# Nanobody mutations against an EfeO-type cupredoxin-like protein

The target is an EfeO-type cupredoxin-like domain-containing protein from Rhodospirillales, and the sequence shown may cover just one domain.

Target: MIRLSGAVMAAAVLSLSLSALPARAEEPTAVELTIKDHKFTPAEIHVPAGKPTVITIHNQDTTAEEFDSSALKVEKVVAGGGTGTVRLRPLGAGKYPFSGEYHADTAKGVVIAE

Starting nanobody: QVQLVESGGGLVQTGGSLRLSCAASGRTSSIYAMGWFRQAPGKEREFVSSIKLRRGWTFYANSVKGRFTISRDNAKNTVYLQMNSLKAEDTAVYYCAAGLQPGSVAYYPDEYDYWGQGTQVTVSS

A model of the two together, with the target as the first chain:
């Protein structure tokens, strides 16, 4: 008389759970920024707080410009007619002014993290 | 090529302090940023602090802000991490890193081209 206690459910747990795939790096917020006539367009950029951002800067002027921000702690020169990119770290909520260092009177903007 | 040599790790009790040093040698004039990362067993390497050398801008992970201070000695190509009020969760291998590429935030590991061998920091109660 066998009791199959088969309890055996080997439950395999292989339940993987999934094992959780390692979390992938979060996709950055992509932003396009244009320089023309020594001005940034758009002048106001909204990004999610806490997430990384990549800004692609298209300089449509014939002279170089520098994206410069002490608040964002970045600086990047973009040649006339060229394209450059700026990565931002994840930002706390707030306003982060930037300017074109070579034309600061006119080339102004702000990143708003919210 | 750049070489980074870390020092100053060790065993310390909770609430204590340590100062890590990272001396850079080789083609140091091309270094744009230096930073500290740490890796505890079983975890991914995480950002701790960095400094961009041209303007002296500093960055801190939220978990260390107010307790750790990054600084540099302009003459010696050396950066320091002063670690105060140490906690058990600060236990890790601390790595110095140097990046040559300007224009970003000196936060992401892929922005760093050279890495030190690591120095162990152990915080016990």
């Amino acid at each position: 008389m066998i009791r199959l206690s088969g309890a055996v459910m080997a439950a395999a747990v292989l339940s993987l759970s999934l094992s959780a795939l390692p979390a992938r790096a979060e996709e950055p917020t992509a932003v396009e920024l244009t320089i023309k006539d020594h001005k940034f367009t758009p002048a106001e950029i909204h990004v999610p707080a806490g997430k990384p951002t990549v800004i692609t800067i298209h300089n449509q002027d014939t002279t170089a410009e520098e994206f410069d921000s002490s608040a964002l702690k970045v600086e990047k020169v973009v040649a006339g007619g060229g394209t450059g990119t700026v990565r931002l770290r994840p930002l706390g909520a707030g306003k982060y002014p930037f300017s074109g260092e070579y034309h600061a009177d006119t080339a102004k903007g702000v990143v708003i993290a919210e | 090529q750049v070489q980074l040599v870390e020092s100053g790790g060790g065993l310390v009790q909770t609430g204590g302090s340590l100062r890590l040093s990272c001396a850079a040698s080789g083609r140091t004039s091309s270094i744009y940023a230096m930073g500290w990362f740490r890796q505890a067993p079983g975890k991914e390497r995480e950002f701790v602090s960095s400094i961009k050398l041209r303007r002296g801008w500093t960055f801190y992970a939220n978990s260390v802000k107010g307790r750790f201070t990054i600084s540099r000695d302009n003459a010696k190509n050396t950066v320091y991490l002063q670690m105060n009020s140490l906690k058990a969760e600060d236990t890790a291998v601390y790595y110095c890193a140097a990046g040559l590429q300007p224009g970003s935030v000196a936060y992401y590991p892929d922005e760093y081209d050279y890495w030190g061998q690591g120095t162990q920091v152990t915080v016990s109660s």

The site comprises target strand residues E66, D68, S69, K73 to K76, R87 and L88, with loop residues S70, L72, R89, P90 and E101. Numbering is sequential along each chain and follows no antibody scheme. All structures and effects on binding are computed, and none has been tested experimentally. Mutations are always in the binder, and each variant is compared with the template, the best design up to that point.

1. Q: What do S104G and V105D do together in CDR3?

A: Predicted affinity is essentially unchanged, so the template stays. G104 brushes target V74 and R87, where serine had no steady partner. V105 lay against target V74 and L88, whereas D105 lies along R87 to R89 and hydrogen-bonds to their backbone. Binder E111 gains a salt bridge to target R87, while Y108 leaves target R89. Gains and losses may cancel.

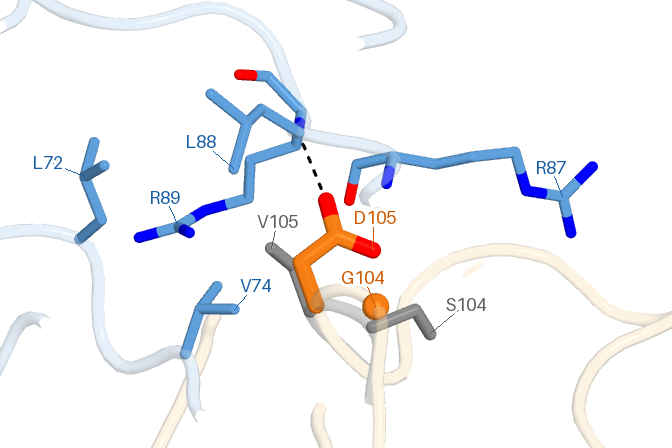
V105D and S104G near target V74, R87, L88 and R89, with old side chains gray, new ones orange and target residues blue. These views use one predicted model apiece and draw its polar contacts as dashes; the text counts only contacts that most of the models share.

2. Q: How does D110E in CDR3 fare?

A: It is predicted to impair binding and is dropped. D110 forms a salt bridge with target R87, but the variant cannot be placed reliably on the target. Glutamate keeps the charge and adds a methylene, which suggests that reach matters here.

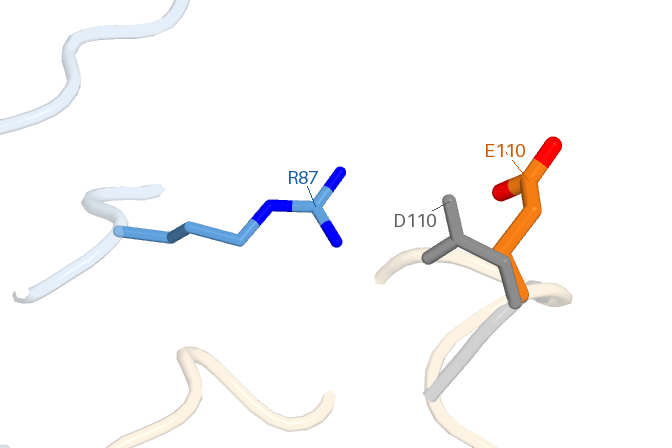
D110E beside target R87, with the variant overlaid on the template's pose.

3. Q: What follows from Y32R in CDR1 and Y108L in CDR3?

A: The variant ranks far worse and is discarded. Y32 only grazed target E75, while Y108 rested against target R87 and R89 and hydrogen-bonded to the L88 backbone. No dependable pose emerges. Leucine may be a poor substitute for a flat ring against arginines, though R32 could also be responsible.

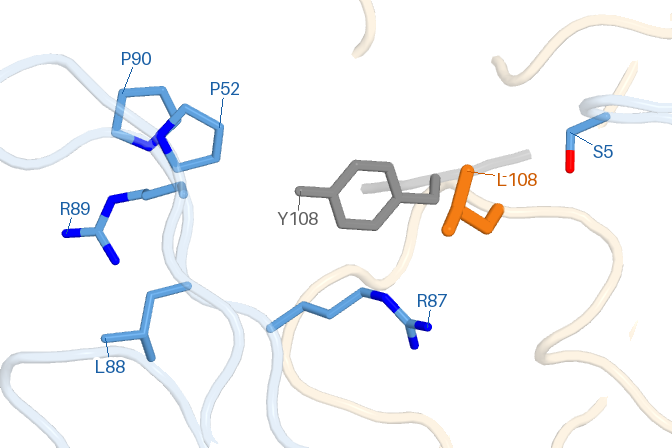
Y108L with target R87, L88, R89 and P90.

4. Q: What does S104G do alone?

A: Predicted affinity rises, and this becomes the template. Glycine itself makes only light contact with target V74 and R87, but binder G103 gains a backbone-to-backbone hydrogen bond with R87, and E111 a salt bridge to it. V105 leaves target V74, and Y108 loses its L88 bond and R89 contact. Glycine probably lets CDR3 settle differently, a benefit that V105D apparently offset in variant 1.

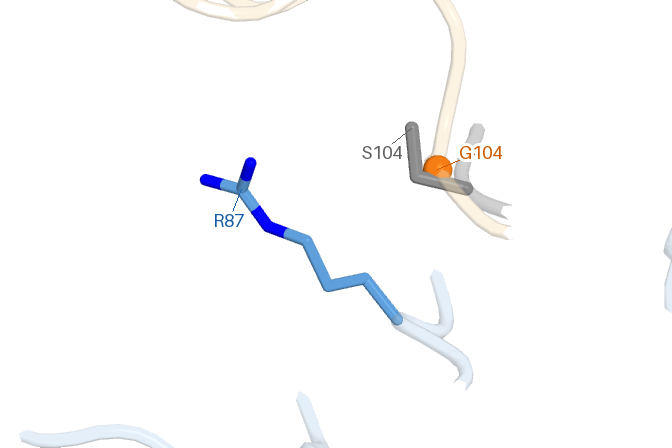
S104G near target R87, with the earlier binder overlaid on the variant's pose.

5. Q: What happens with W57L in CDR2 and G104Y in CDR3?

A: This is expected to be a much weaker binder and is not kept. W57 covered target S69, S70 and K73 to E75, and G104 sat close to V74 and R87. The variant's placement is uncertain. Leucine offers less surface than tryptophan, and tyrosine may crowd the loop, so either could be at fault.

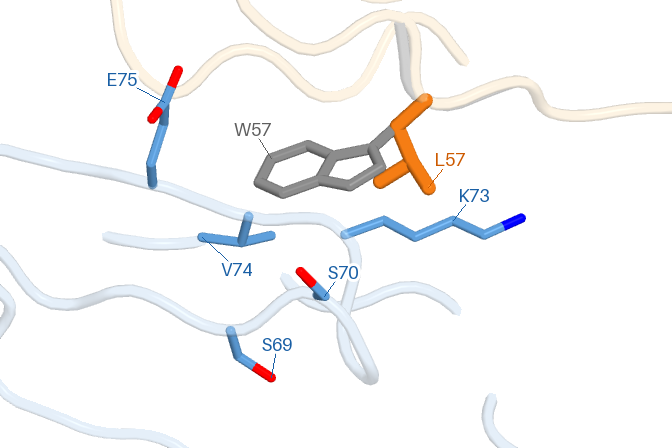
W57L by target S69, S70 and K73 to E75, overlaid on the template's pose.

6. Q: How do R55A in CDR2 and Y114I in CDR3 compare with the template?

A: They are predicted to weaken binding greatly, and the template stands. R55 formed salt bridges with target D68 and E75 and a hydrogen bond with S70, whereas Y114 had no regular partner on the target. With no trustworthy pose to inspect, the lost positive charge is the likelier cause, although Y114 might support the loop.

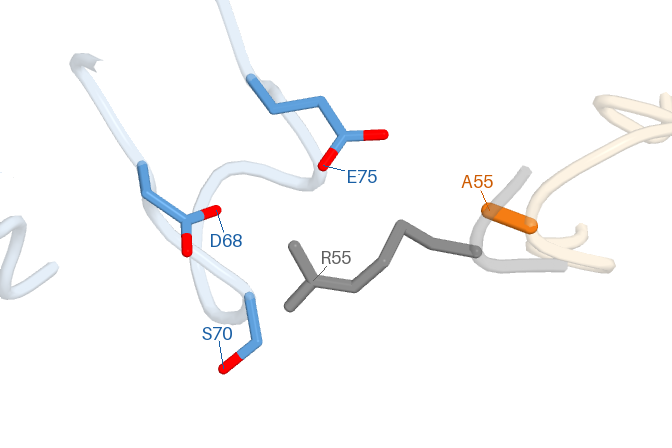
R55A with target D68, S70 and E75.

7. Q: What comes of combining Y32F with D110E?

A: Predicted affinity falls, so neither is retained. F32 gives up tyrosine's faint contact with target E75. E110 fails to keep aspartate's salt bridge with target R87, and binder E111 no longer rests against that arginine. As in variant 2, the longer acid seems to fit poorly.

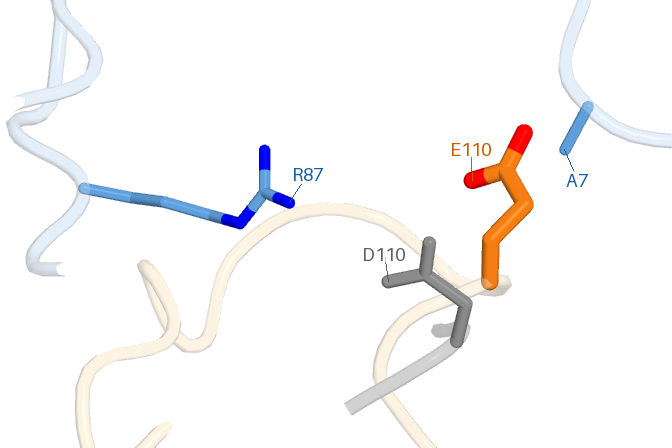
D110E with target R87 and A7.

8. Q: What is the effect of F59Q in CDR2 and V105Q in CDR3?

A: The pair is predicted to improve binding greatly and becomes the template. F59 lay against target K73 and R89; Q59 keeps the K73 contact and hydrogen-bonds to R89. V105 lay along target R87 to R89; Q105 contacts V74, L88 and R89 and hydrogen-bonds to the backbone of L72 and R89. Binder Y60 gains a backbone bond to target R89, and Y108 regains its bond to L88. Hydrogen bonds from R55 to target S70, T58 to K73 and G103 to R87 disappear. The amides plausibly satisfy polar groups that hydrophobic side chains could not, but their separate contributions are unknown.

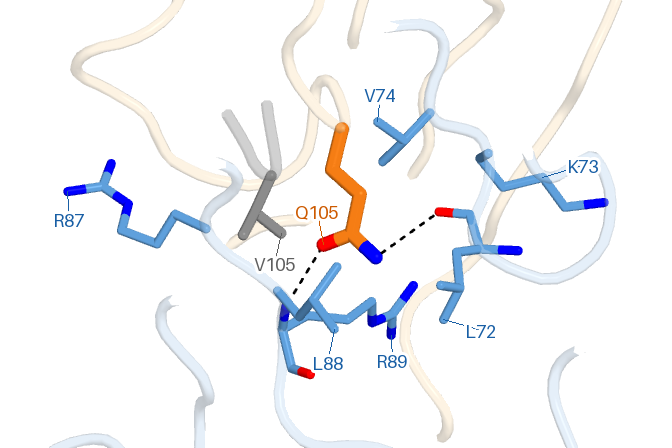
V105Q among target L72 to V74 and R87 to R89.

9. Q: What do W57F and G104R bring?

A: Predicted affinity drops sharply, and both are set aside. W57 spanned target S69, S70 and K73 to E75, with G104 just reaching K73 and V74. No convincing complex is modeled. The smaller ring may cover too little, or arginine may bring unwelcome bulk and charge near target K73.

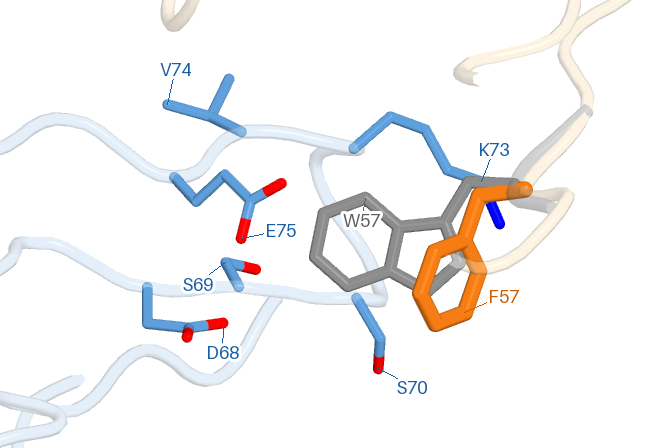
W57F by target D68 to S70 and K73 to E75, overlaid on the template's pose.

10. Q: How does CDR3 respond to G103P and Y107E?

A: The variant ranks much worse and is left behind. G103 shared a backbone hydrogen bond with target E75, and Y107 leaned on target R89 and P90. The new pose is unreliable. Proline restricts the backbone and has no amide hydrogen to donate, while glutamate lacks a ring to lay against P90; either could matter.

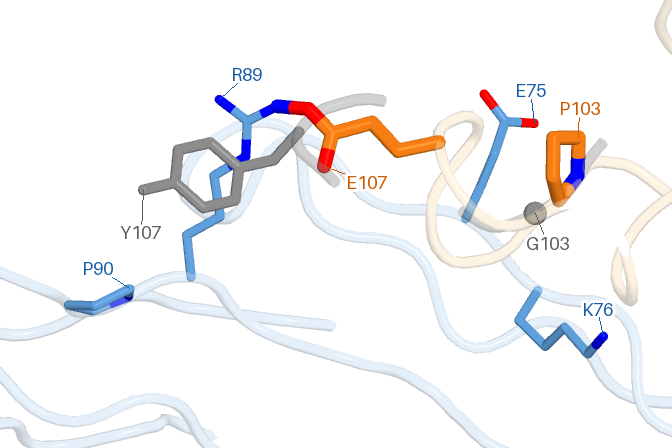
G103P and Y107E with target E75, K76, R89 and P90.

11. Q: What about R55Y in CDR2 with E111V in CDR3?

A: A far weaker binder is expected, so the template is unchanged. R55 paired with target D68 and E75, while E111 only skimmed R87. The model cannot place this variant with confidence. Tyrosine cannot form salt bridges, which points tentatively to position 55.

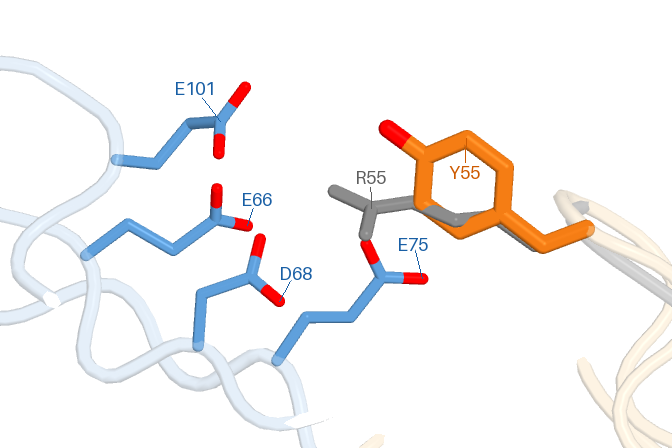
R55Y near target E66, D68, E75 and E101, overlaid on the template's pose.

12. Q: What results from Y107F and D110N in CDR3?

A: They are predicted to impair binding severely and are not adopted. Y107 contacted target R89 and P90, and D110 paired with R87. No clear binding arrangement remains. Phenylalanine keeps the ring, so neutralizing D110 seems the likelier cause, though the missing hydroxyl may count too.

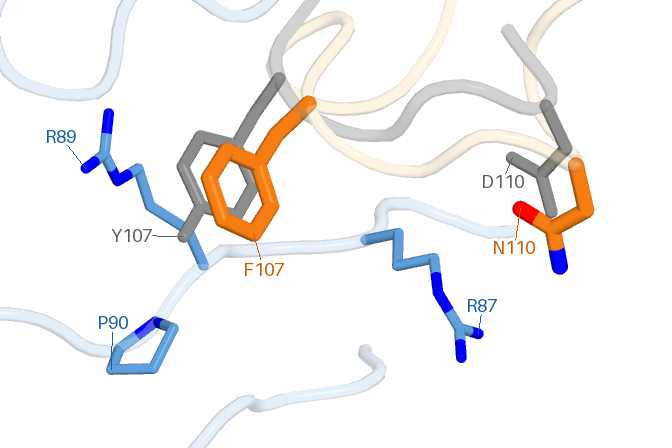
Y107F and D110N with target R87, R89 and P90.

13. Q: Where do T58D in CDR2 and Y108F in CDR3 lead?

A: The variant ranks better and is the new template. D58, like threonine, only grazes target K73. F108 keeps tyrosine's contact with target R87 to R89 but loses its hydrogen bond to the L88 backbone. The contacts do not explain the gain, though aspartate might offer some attraction to K73.

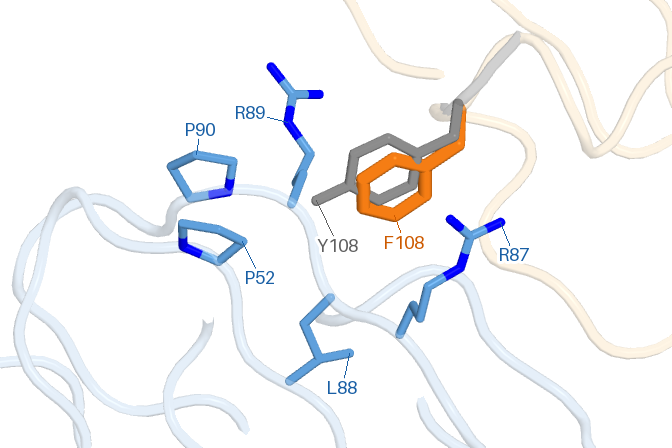
Y108F with target R87, L88, R89 and P90.

14. Q: What do K52Y and R55V do in CDR2?

A: Predicted affinity falls steeply, and the template holds. Y52 keeps lysine's hydrogen bond to the target K73 backbone and also rests against that residue. V55 merely brushes target E75, where arginine bridged D68, E75 and E101. Binder Q105 shifts toward target R87, losing V74, L88 and its bond to R89, while E111 gains a salt bridge to R87. Leaving the acidic patch unpaired probably outweighs the additions.

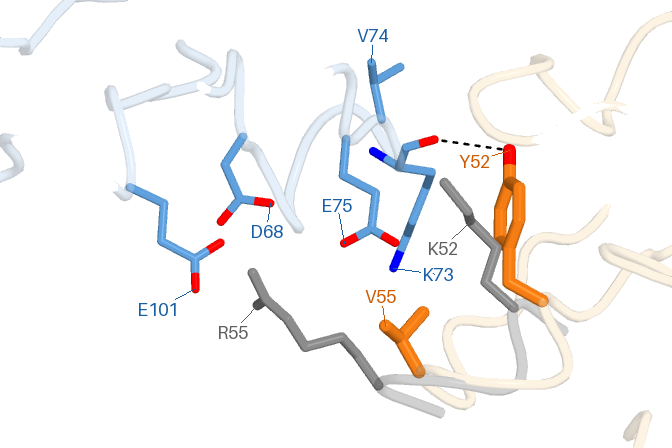
K52Y and R55V with target D68, K73 to E75 and E101.

15. Q: How do G104V and F108N perform in CDR3?

A: They are predicted to weaken binding markedly and are dropped. G104 lightly met target K73, and F108 lay along R87 to R89. The variant has no credible pose. Branched valine may constrain the loop, and asparagine offers much less surface than the ring.

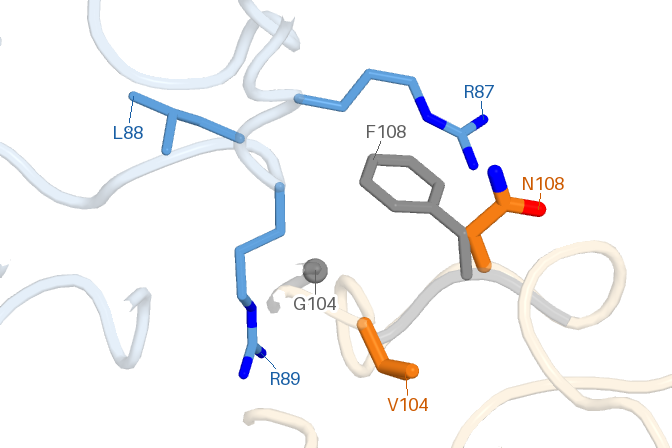
F108N and G104V near target R87 to R89, overlaid on the template's pose.

16. Q: And G104S with F108H?

A: This variant ranks far worse and is not kept. Its pose is too uncertain to show what replaces the contacts of G104 with target K73 and F108 with R87 to R89. Serine reverses the mutation favored in variant 4, and the smaller, more polar histidine ring may suit the arginines poorly.

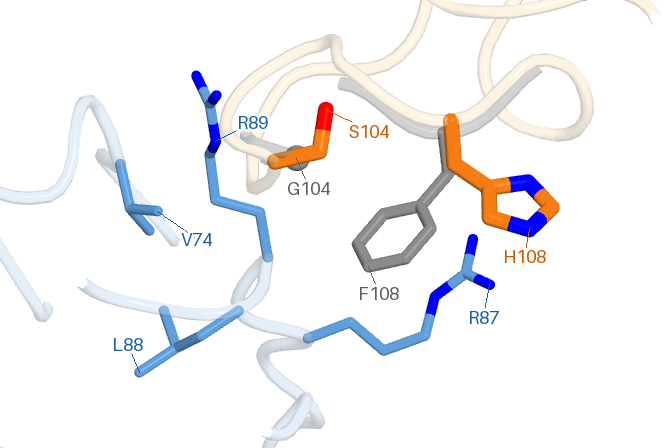
F108H and G104S near target V74 and R87 to R89, overlaid on the template's pose.

17. Q: What does F108I do by itself?

A: It is expected to give a much weaker binder, so F108 stays. Phenylalanine lay along target R87 to R89, but with isoleucine no reliable complex is found. Hydrophobicity alone appears insufficient. A flat six-membered ring probably fits this stretch best, consistent with the variants carrying leucine, asparagine or histidine.

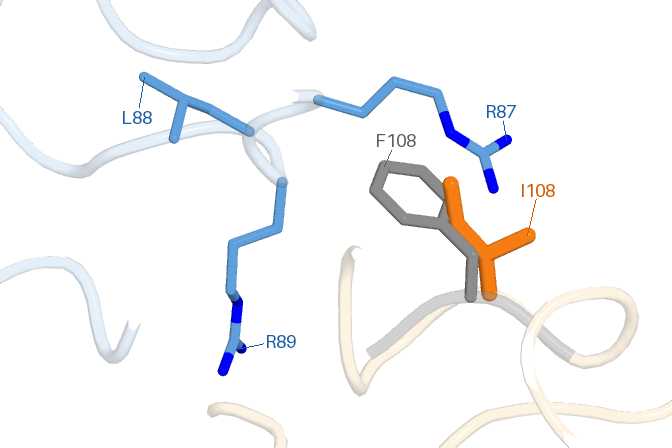
F108I by target R87 to R89, overlaid on the template's pose.

18. Q: What is the outcome of D58W in CDR2 and Q105I in CDR3?

A: Predicted affinity falls a long way, and neither is adopted. W58 makes the same marginal contact with target K73 as aspartate did. I105 lies against target V74 and R87 to R89 but cannot make glutamine's hydrogen bonds to the L72 and R89 backbone. Their loss is a plausible cause, although W58 may contribute.

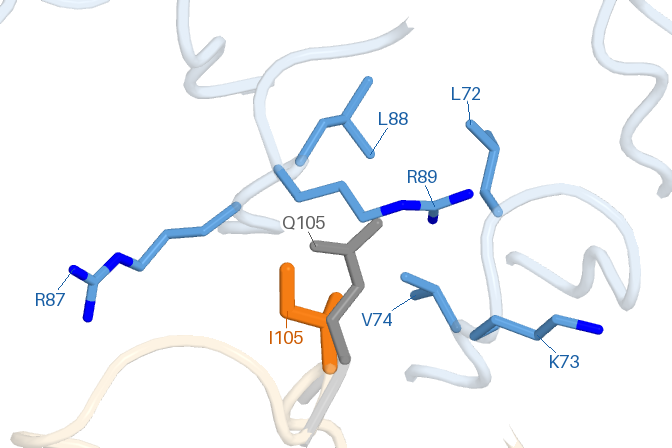
Q105I among target L72 to V74 and R87 to R89.

The best design overall is variant 13, which carries T58D, F59Q, S104G, V105Q and Y108F. It ranks far better than the start, and its interface is modeled with confidence.

Final nanobody: QVQLVESGGGLVQTGGSLRLSCAASGRTSSIYAMGWFRQAPGKEREFVSSIKLRRGWDQYANSVKGRFTISRDNAKNTVYLQMNSLKAEDTAVYYCAAGLQPGGQAYFPDEYDYWGQGTQVTVSS

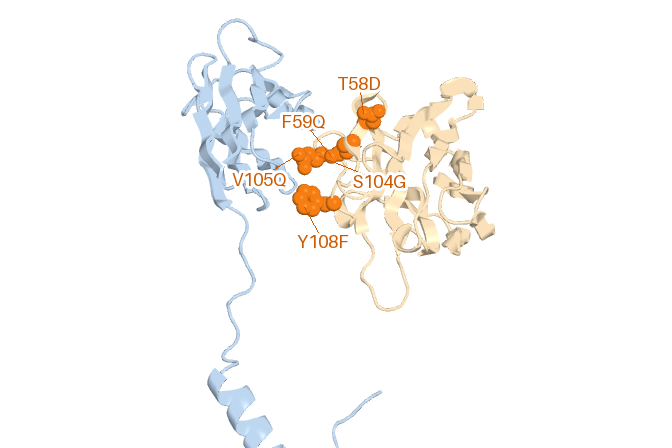
The whole final complex, with the target pale blue, the binder pale orange and side chains that differ from the start as orange spheres.

For this target, the predictions favor positive charge in CDR2, with binder R54 facing target E75 and R55 facing D68, E75 and E101. Binder W57 supplies a broad ring over target S69, S70 and K73 to E75, and K52 bonds to the K73 backbone. Glutamines at binder 59 and 105, favored as a pair, hydrogen-bond around target L72 and R89, helped by the Y60 backbone. In CDR3, the predictions favor glycine at 104, rings at 107 and 108 against target R87 to P90, and a short acid at 110 for R87.

The clearest things to avoid are glutamate at binder 110 and isoleucine at 108, each tried alone. Paired mutations also argue, less directly, against neutralizing 55 or 110, shrinking 57, adding a side chain at 104, and replacing the amide at 105 with a hydrophobic group.